# Editing a minibinder against human Cyclin-J

The target was the N-terminal cyclin domain of human Cyclin-J. Its site was a mostly helical surface, where leucines and phenylalanines lay among charged and polar side chains.

Target sequence: DIHQALRYKELKLPSYKGQSPQLSLRRYFADLIAIVSNRFTLCPSARHLAVYLLDLFMDRYDISIQQLHLVALSCLLLASKFEEKEDSVPKLEQLNSLGCMTNMNLVLTKQNLLHMELLLLETFQWNLC

Starting binder, 63 residues with two helices: NDEEARLKARMRRLAARIERSIERRRARVAAAGGDDEEEVERDEWLIRMREKMLRLVERIENQ

Modelled complex:
């Protein structure tokens, strides 16, 4: 459950040469978004929006590194729905087949995706006020 | 199932909030006088973004 996965921003993570753990984590998942975006040949605006959505989410919620893989892919998928034509949007099965997902036994379900899309859209709308 | 129904109900409420936000910004643009072209252009861009978001919310709800 995403509510149980939310954690305090005070969670202590290893620091890399004076960088904050949150900054290193954002860089890692922004890089993941870029790699996956290139694999699916998504336009630059979709990639940029996905990173923006990820940043908004991470500013508001603090969840496990494993769950952040689900969030990052949800950001990418939602951004592609926003910026791409429907037939160019990656399918959920394609995302679940990525090596990072299968190696960690992670699955983004249709219900988890719906929940993530709601949270991301609420956050996005709030920041457009 | 109950959880899916709750999520879709929240999605409908989000759509309603977006619609009200669009209406408020349209009213501001319509009421804008003379010299604030940058603010009008910014509001018009925000309206377009919210309209796009509204269409996406409706699409997701209907899946």
């Amino acid at each position: 459950d995403i509510h149980q996965a939310l954690r305090y921003k005070e969670l202590k993570l290893p620091s890399y040469k004076g960088q904050s753990p949150q900054l290193s984590l954002r860089r890692y998942f922004a890089d993941l978004i870029a790699i996956v975006s290139n694999r699916f040949t998504l336009c630059p605006s979709a990639r940029h929006l996905a990173v923006y959505l990820l940043d908004l989410f991470m500013d508001r919620y603090d969840i496990s590194i494993q769950q952040l893989h689900l969030v990052a892919l949800s950001c990418l998928l939602l951004a592609s729905k926003f910026e791409e034509k429907e037939d160019s949007v990656p399918k959920l099965e394609q995302l679940n087949s990525l090596g990072c997902m299968t190696n960690m036994n992670l699955v983004l379900t249709k219900q988890n995706l719906l929940h993530m899309e709601l949270l991301l859209l609420e956050t996005f709308q709030w920041n457009l006020c | 199932n109950d959880e899916e129904a709750r999520l879709k109900a929240r999605m409908r409420r989000l759509a309603a909030r977006i619609e009200r936000s669009i209406e408020r910004r349209r009213a501001r643009v319509a009421a804008a006088g003379g010299d604030d072209e940058e603010e009008v252009e910014r509001d018009e861009w925000l309206i377009r973004m919210r309209e796009k978001m509204l269409r996406l919310v409706e699409r997701i709800e209907n899946q």

All structures and binding effects described here were computed predictions, and none was measured in a laboratory. Each variant was made from the current lead, the best design up to that point, and compared with it.

## 1. Serine 21 to leucine

Ser21, in the binder's first helix, only grazed target Gln125. Summary of the prediction: probably a setback, so serine stayed.

Leucine reached target Leu128, but binder Arg50 stopped packing there and binder Met53 lost target Phe124. The new contact may have come at the expense of existing ones.

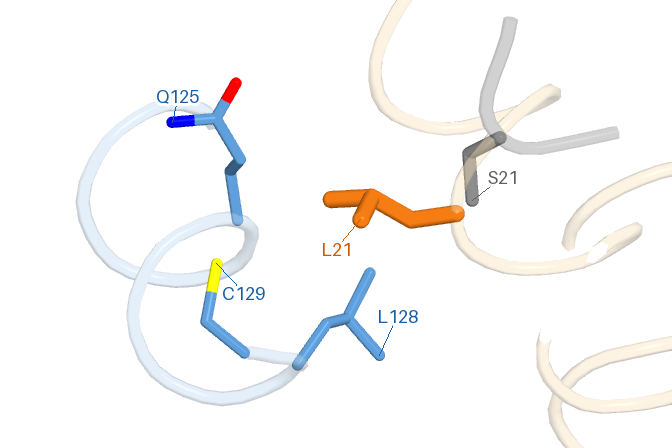
Serine 21 to leucine, with the old side chain gray, the new one orange, and target Gln125, Leu128 and Cys129 blue. Only one of the repeated predictions is pictured each time, with dashes for its possible hydrogen bonds; the discussion ignores those that don't recur across predictions.

## 2. Leucine 7 to glutamine, methionine 53 to tryptophan

Leu7 in helix 1 rested on target Leu114 and His115, and Met53 in helix 2 on Leu121, Phe124 and Gln125. The computed binding call was a large loss.

The binder could not be placed reliably. Lost hydrophobic packing or crowding by tryptophan could have been responsible, but the edits were not separated.

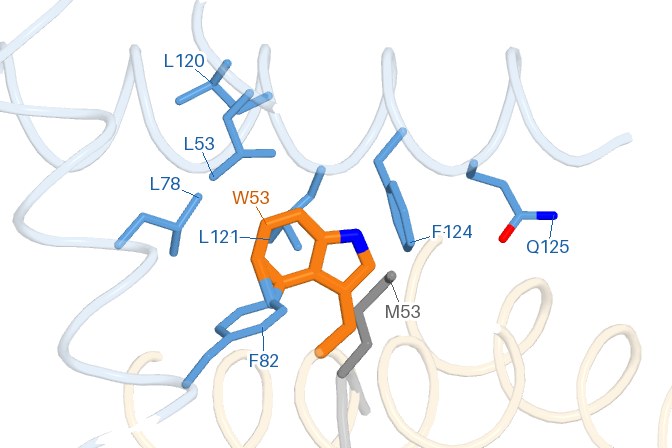
Methionine 53 to tryptophan, with target residues including Phe82, Leu121 and Phe124.

## 3. Arginine 10 to isoleucine

Arg10 in helix 1 lay against target Leu118 and formed a salt bridge with Glu122. In silico, the edit probably lowered affinity.

Isoleucine met target Leu121 and Glu122 in a shifted pose, while binder Leu7 and Met11 lost their packing. The charge pair may have helped keep the helix in register.

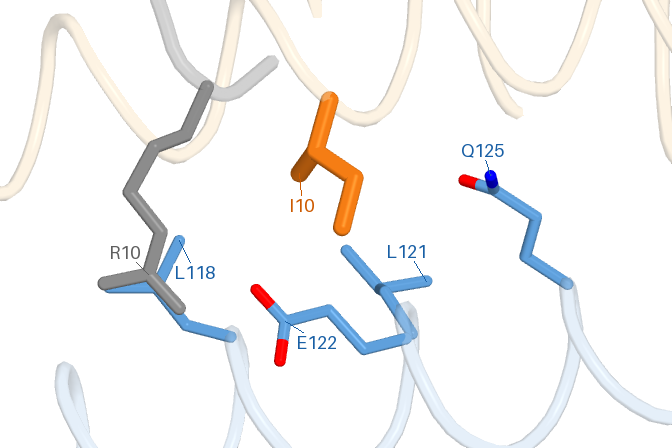
Arginine 10 to isoleucine near target Leu118, Leu121 and Glu122, with the old binder overlaid on the new pose.

## 4. Glutamate 3 to histidine, isoleucine 18 to valine

In helix 1, Glu3 touched target Gln111 and Ile18 touched target Gln125. This variant showed much poorer predicted binding.

No dependable pose emerged. Valine is a carbon shorter than isoleucine and may have packed less well, though histidine could also have contributed.

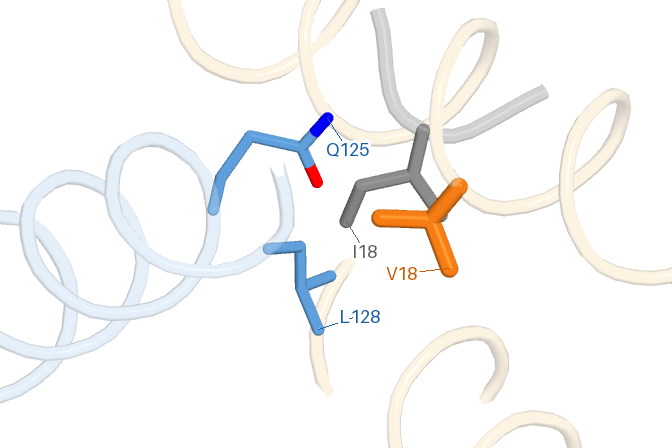
Isoleucine 18 to valine, with target Gln125 and Leu128.

## 5. Glutamate 3 to leucine, arginine 25 to lysine

Glu3 sat against target Gln111, while Arg25, further along helix 1, hydrogen-bonded to the backbone of target Cys129. Summary for the pair: a large predicted setback.

The binder's placement was too uncertain for contacts to explain this. Lysine keeps arginine's charge but lacks its reach and hydrogen-bonding geometry, and leucine removes a charge, so either could have mattered.

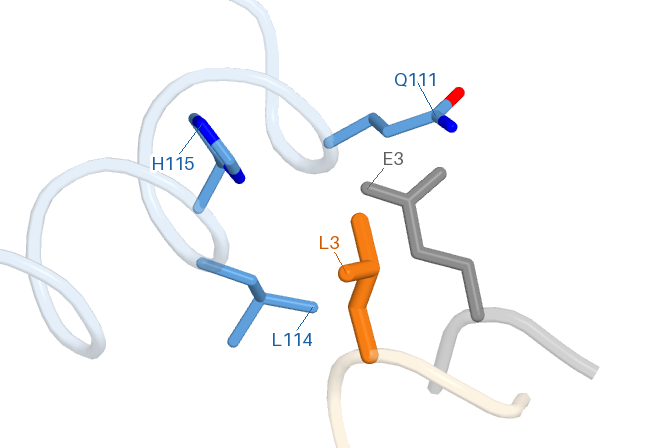
Glutamate 3 to leucine near target Gln111, Leu114 and His115, with the old binder overlaid on the new pose.

## 6. Isoleucine 18 to asparagine

Binder Ile18, which leaned on target Gln125, was edited alone. The modelled binding call was a large loss.

Asparagine hardly reached Gln125, and a new salt bridge from binder Arg42 to target Glu10 did not compensate. Although glutamine has a polar tip, its methylene groups offer a packing surface that isoleucine apparently fitted better.

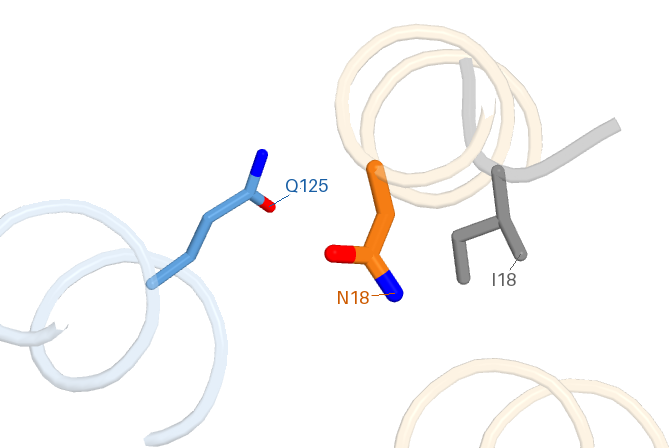
Isoleucine 18 to asparagine, with target Gln125.

## 7. Arginine 17 to threonine, arginine 50 to proline

Arg17 in helix 1 brushed target Glu122 and Gln125. Arg50 in helix 2 lay on target Leu128 and hydrogen-bonded to its backbone. In silico, the pair left affinity about the same, and it was not kept.

Threonine skimmed Gln125, and proline, usually a helix breaker, made no lasting contact. New packing of binder Trp45 on target Ile2 and binder Met49 on Leu128 may have compensated, or the arginines may have contributed little.

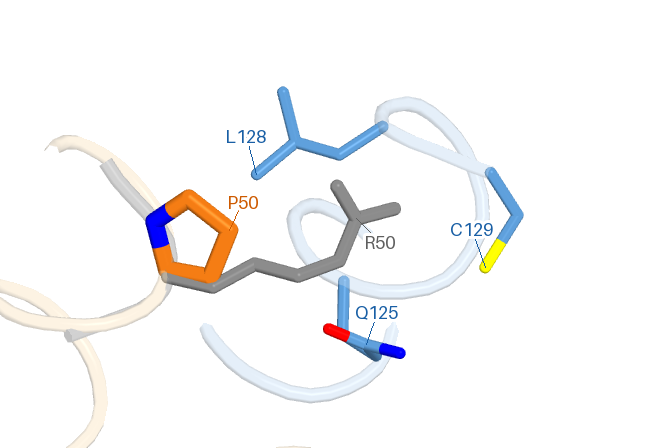
Arginine 50 to proline, with target Gln125, Leu128 and Cys129.

## 8. Lysine 52 to tyrosine

Lys52 in helix 2 touched target Phe82, hydrogen-bonded to its backbone and formed a salt bridge with Glu83. The tyrosine variant showed poorer predicted binding.

The pose moved, setting the ring against target Leu78, Lys81, Phe82, Glu117 and Leu121, with hydrogen bonds to Lys81 and Glu117. The salt bridge disappeared, and binder Leu7, Arg50 and Met53 each lost some packing. Accommodating the ring seemingly cost more than it returned.

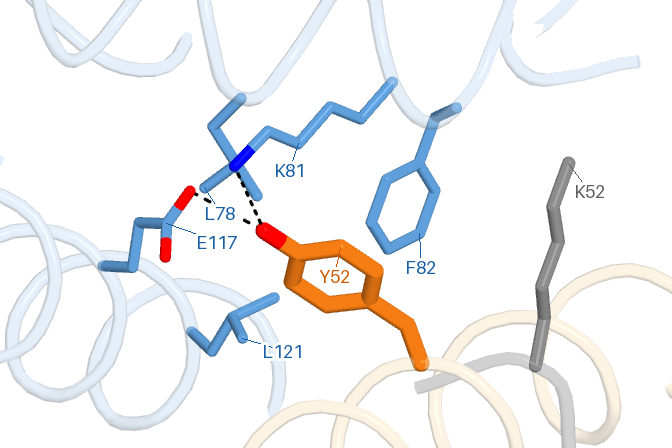
Lysine 52 to tyrosine near target Lys81, Phe82 and Glu117, with the old binder overlaid on the new pose.

## 9. Isoleucine 18 to valine, isoleucine 60 to leucine

Binder Ile18 contacted target Gln125, and Ile60, late in helix 2, contacted target Glu117. Summary of the prediction: a large setback.

There was no trustworthy pose. Valine 18 was shared with variant 4, which made it the suspect, but it was never tried alone.

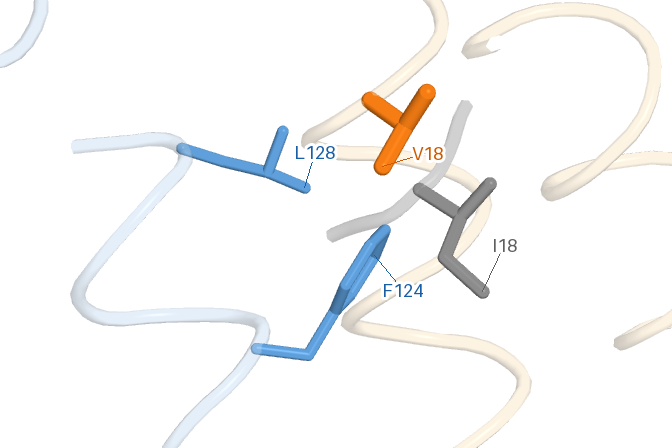
Isoleucine 18 to valine near target Phe124 and Leu128, with the old binder overlaid on the new pose.

## 10. Glutamine 63 to aspartate

Gln63, the binder's last residue, lightly touched target Lys81. The computed binding call was a large loss.

Aspartate grazed target Lys110 instead. Binder Lys52 lost its salt bridge to target Glu83, and binder Leu56 left target Leu78, although helix 1 gained contacts. These changes did not clearly explain so large an effect.

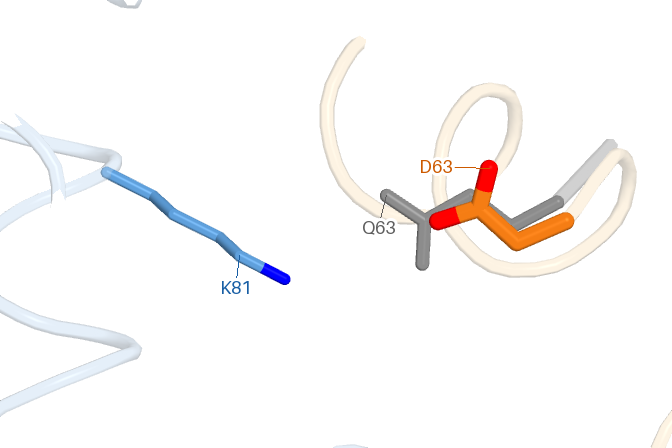
Glutamine 63 to aspartate, with target Lys81.

## 11. Methionine 11 to tyrosine, leucine 56 to aspartate

Met11 in helix 1 met target Leu118, while Leu56 in helix 2 nestled against target Leu78, Lys81 and Phe82. In silico, the pair sharply lowered affinity.

The complex could not be modelled with confidence. Burying a carboxylate beside hydrophobic residues was a plausible cause, though tyrosine's bulk could not be excluded.

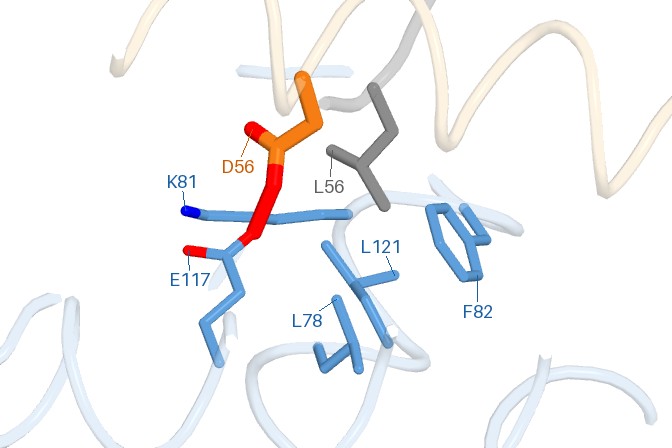
Leucine 56 to aspartate, with target residues including Leu78, Lys81 and Phe82.

## 12. Isoleucine 18 to tyrosine, lysine 52 to glutamine

Binder Ile18 rested on target Gln125, and binder Lys52 engaged target Phe82 and Glu83. This variant showed far poorer modelled binding.

Tyrosine kept the Gln125 contact and hydrogen-bonded to the backbone of target Leu121, but binder Met53 lost Gln125. Glutamine still touched Phe82, without lysine's hydrogen bond or salt bridge. Crowding, lost polar contacts or both could have accounted for the result.

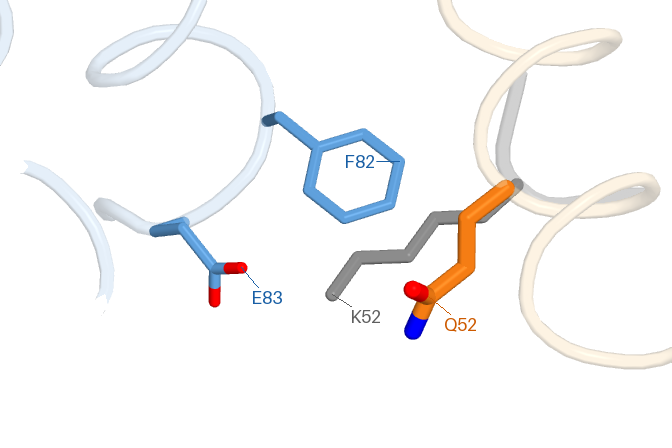
Lysine 52 to glutamine, with target Phe82 and Glu83.

## 13. Arginine 50 to glutamine

In the current lead, still the starting design, Arg50 lay against target Leu128 and bonded to its backbone. Summary for this edit: a large predicted improvement, making it the current lead.

Gln50 hydrogen-bonded to target Gln125, and binder Ser21 now did too. An amide can both donate and accept hydrogen bonds, and the shorter side chain probably let the two helices hold Gln125 between them.

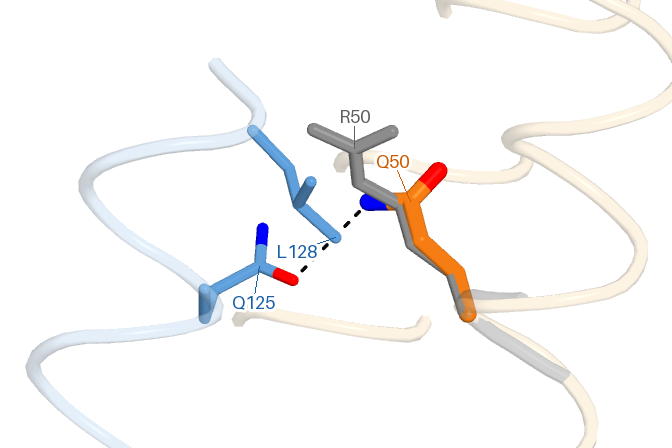
Arginine 50 to glutamine near target Gln125 and Leu128, with the old binder overlaid on the new pose.

## 14. Glutamate 41 to tyrosine

Glu41 in helix 2 made only glancing contact with target Arg7. The predicted binding call was essentially no change, and glutamate stayed.

Tyrosine and binder Glu38 both engaged target Tyr8, while binder Lys52 lost its hydrogen bond to target Phe82. The gains and losses may have cancelled.

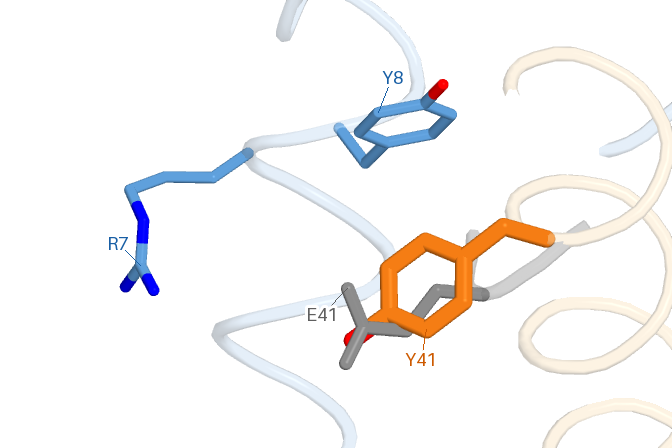
Glutamate 41 to tyrosine, with target Arg7 and Tyr8.

## 15. Isoleucine 18 to histidine

In the current lead, Ile18 still lay against target Gln125. In silico, histidine greatly lowered affinity.

The ring touched target Gln125, Leu128 and Cys129, but binder Ser21 and Gln50 both lost their hydrogen bonds to Gln125. Histidine probably disturbed that arrangement, and a new bond from binder Arg17 to Gln125 did not make up for it.

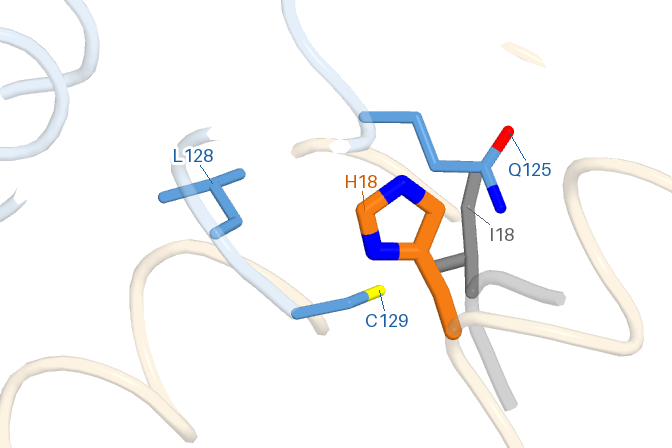
Isoleucine 18 to histidine, with target Gln125, Leu128 and Cys129.

## 16. Arginine 59 to glutamine

Arg59, late in helix 2, scarcely reached target Lys81. The glutamine variant showed roughly unchanged predicted binding and was not carried forward.

Glutamine had no stable target partner, suggesting a peripheral position. Binder Lys52 lost its hydrogen bond and salt bridge, perhaps offset by binder Arg42 and Gln50 settling against target Glu10 and Leu128, respectively.

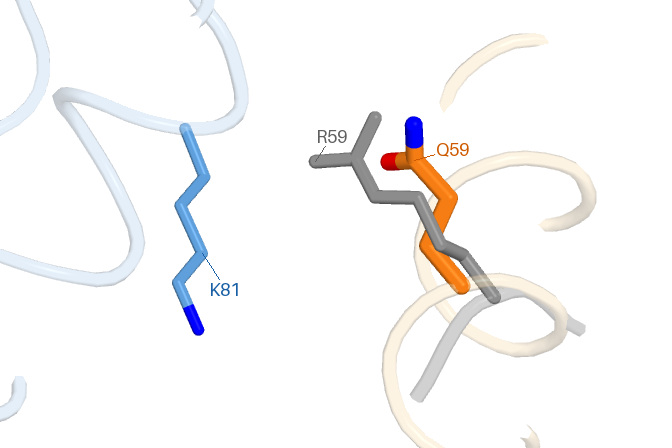
Arginine 59 to glutamine, with target Lys81.

## 17. Methionine 11 to leucine, methionine 49 to isoleucine

Binder Met11 touched target Leu118, and Met49 in helix 2 sat among target Tyr8, Phe82 and Phe124. Summary for the pair: a predicted improvement, and both edits joined Gln50 in the current lead.

Both residues kept the same partners. Branched side chains are less flexible than methionine and may have filled these hydrophobic spots at a lower entropic cost. Neither edit could be credited alone.

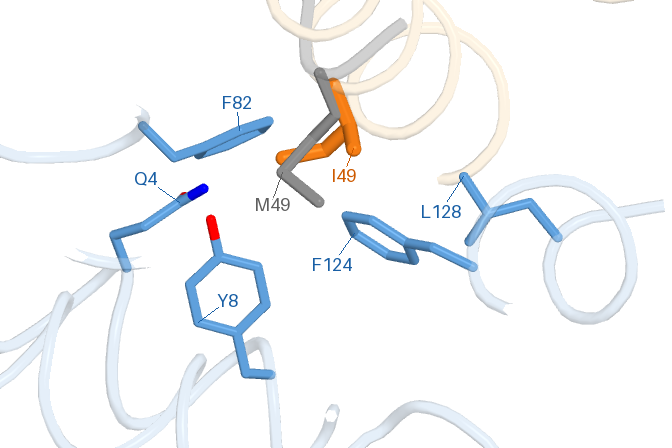
Methionine 49 to isoleucine, with target residues including Tyr8, Phe82 and Phe124.

## 18. Lysine 52 to arginine, isoleucine 60 to leucine

Binder Lys52 touched target Phe82, bonded to its backbone and paired with Glu83, while binder Ile60 met target Glu117. The computed binding call was a slight gain, and this became the current lead.

The new residues preserved those contacts, leaving no obvious explanation. Arginine's broader charged group or leucine's stronger helix preference may have helped.

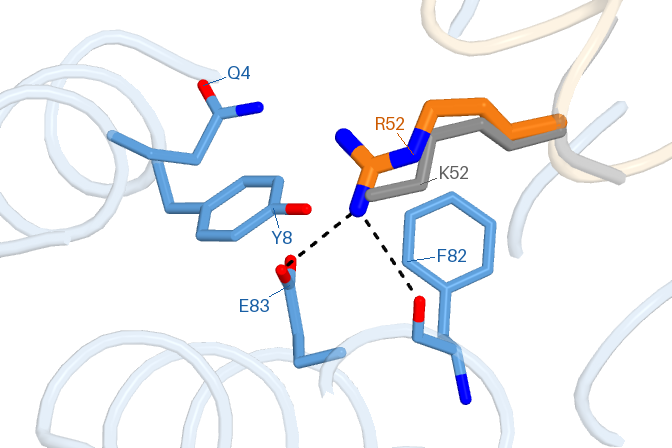
Lysine 52 to arginine, with target Gln4, Tyr8, Phe82 and Glu83.

## 19. Isoleucine 18 to histidine, glutamine 63 to tyrosine

Binder Ile18 leaned on target Gln125, and the terminal Gln63 brushed target Lys81 and Leu114. In silico, affinity fell steeply, so neither edit was kept.

Tyrosine lay against Lys81 and hydrogen-bonded to it, and histidine touched target Gln125 and Leu128. However, binder Ser21 lost its bond to Gln125, and binder Trp45 lost contacts with target Gln4 and Arg7. Given variant 15, histidine was the likelier cause.

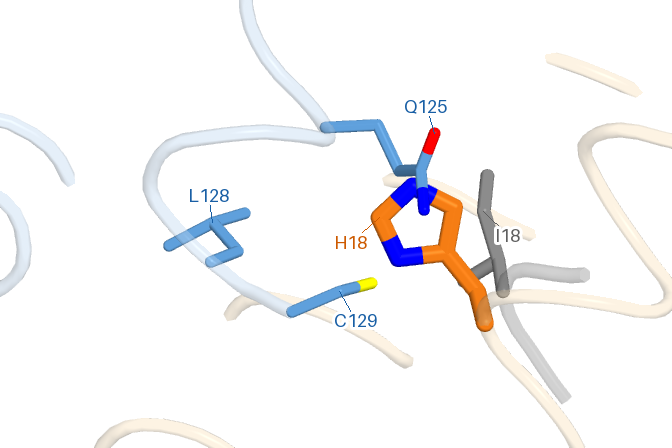
Isoleucine 18 to histidine, with target Gln125, Leu128 and Cys129.

## What this target wants from a binder

Variant 18 was the best overall, with a confidently modelled interface and far better predicted binding than the start. It carried methionine 11 to leucine, methionine 49 to isoleucine, arginine 50 to glutamine, lysine 52 to arginine and isoleucine 60 to leucine.

Final sequence: NDEEARLKARLRRLAARIERSIERRRARVAAAGGDDEEEVERDEWLIRIQERMLRLVERLENQ

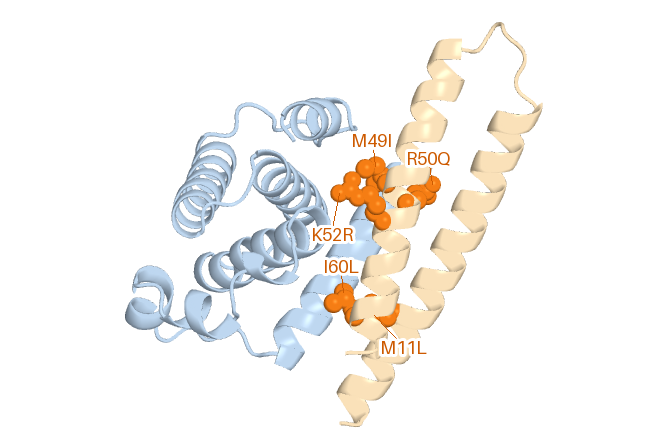
The final complex, with the target pale blue, the binder pale orange and side chains that differ from the start as orange spheres.

The predictions favored a largely aliphatic binding face. Binder Leu7, Leu11 and Leu14 followed target Leu114, Leu118 and Leu121. On helix 2, Ile49, Met53 and Leu56 covered the patch around target Phe82 and Phe124, flanked by Trp45 on target Tyr8 and Leu60 on target Glu117.

The clearest preference was around target Gln125: isoleucine at binder position 18 for packing, with glutamine at 50 and probably serine at 21 for hydrogen bonds. Positive side chains at binder positions 10 and 52 complemented target Glu122 and Glu83, although variant 16 lost the latter bridge at little predicted cost.

The predictions argued against replacing binder Ile18, placing tyrosine at 52 or ending the chain with aspartate. Paired edits also cast doubt on tryptophan at 53 and aspartate at 56. Overall, they favored modest edits that preserved the hydrophobic packing and secured Gln125 over larger rings that added contacts while displacing others.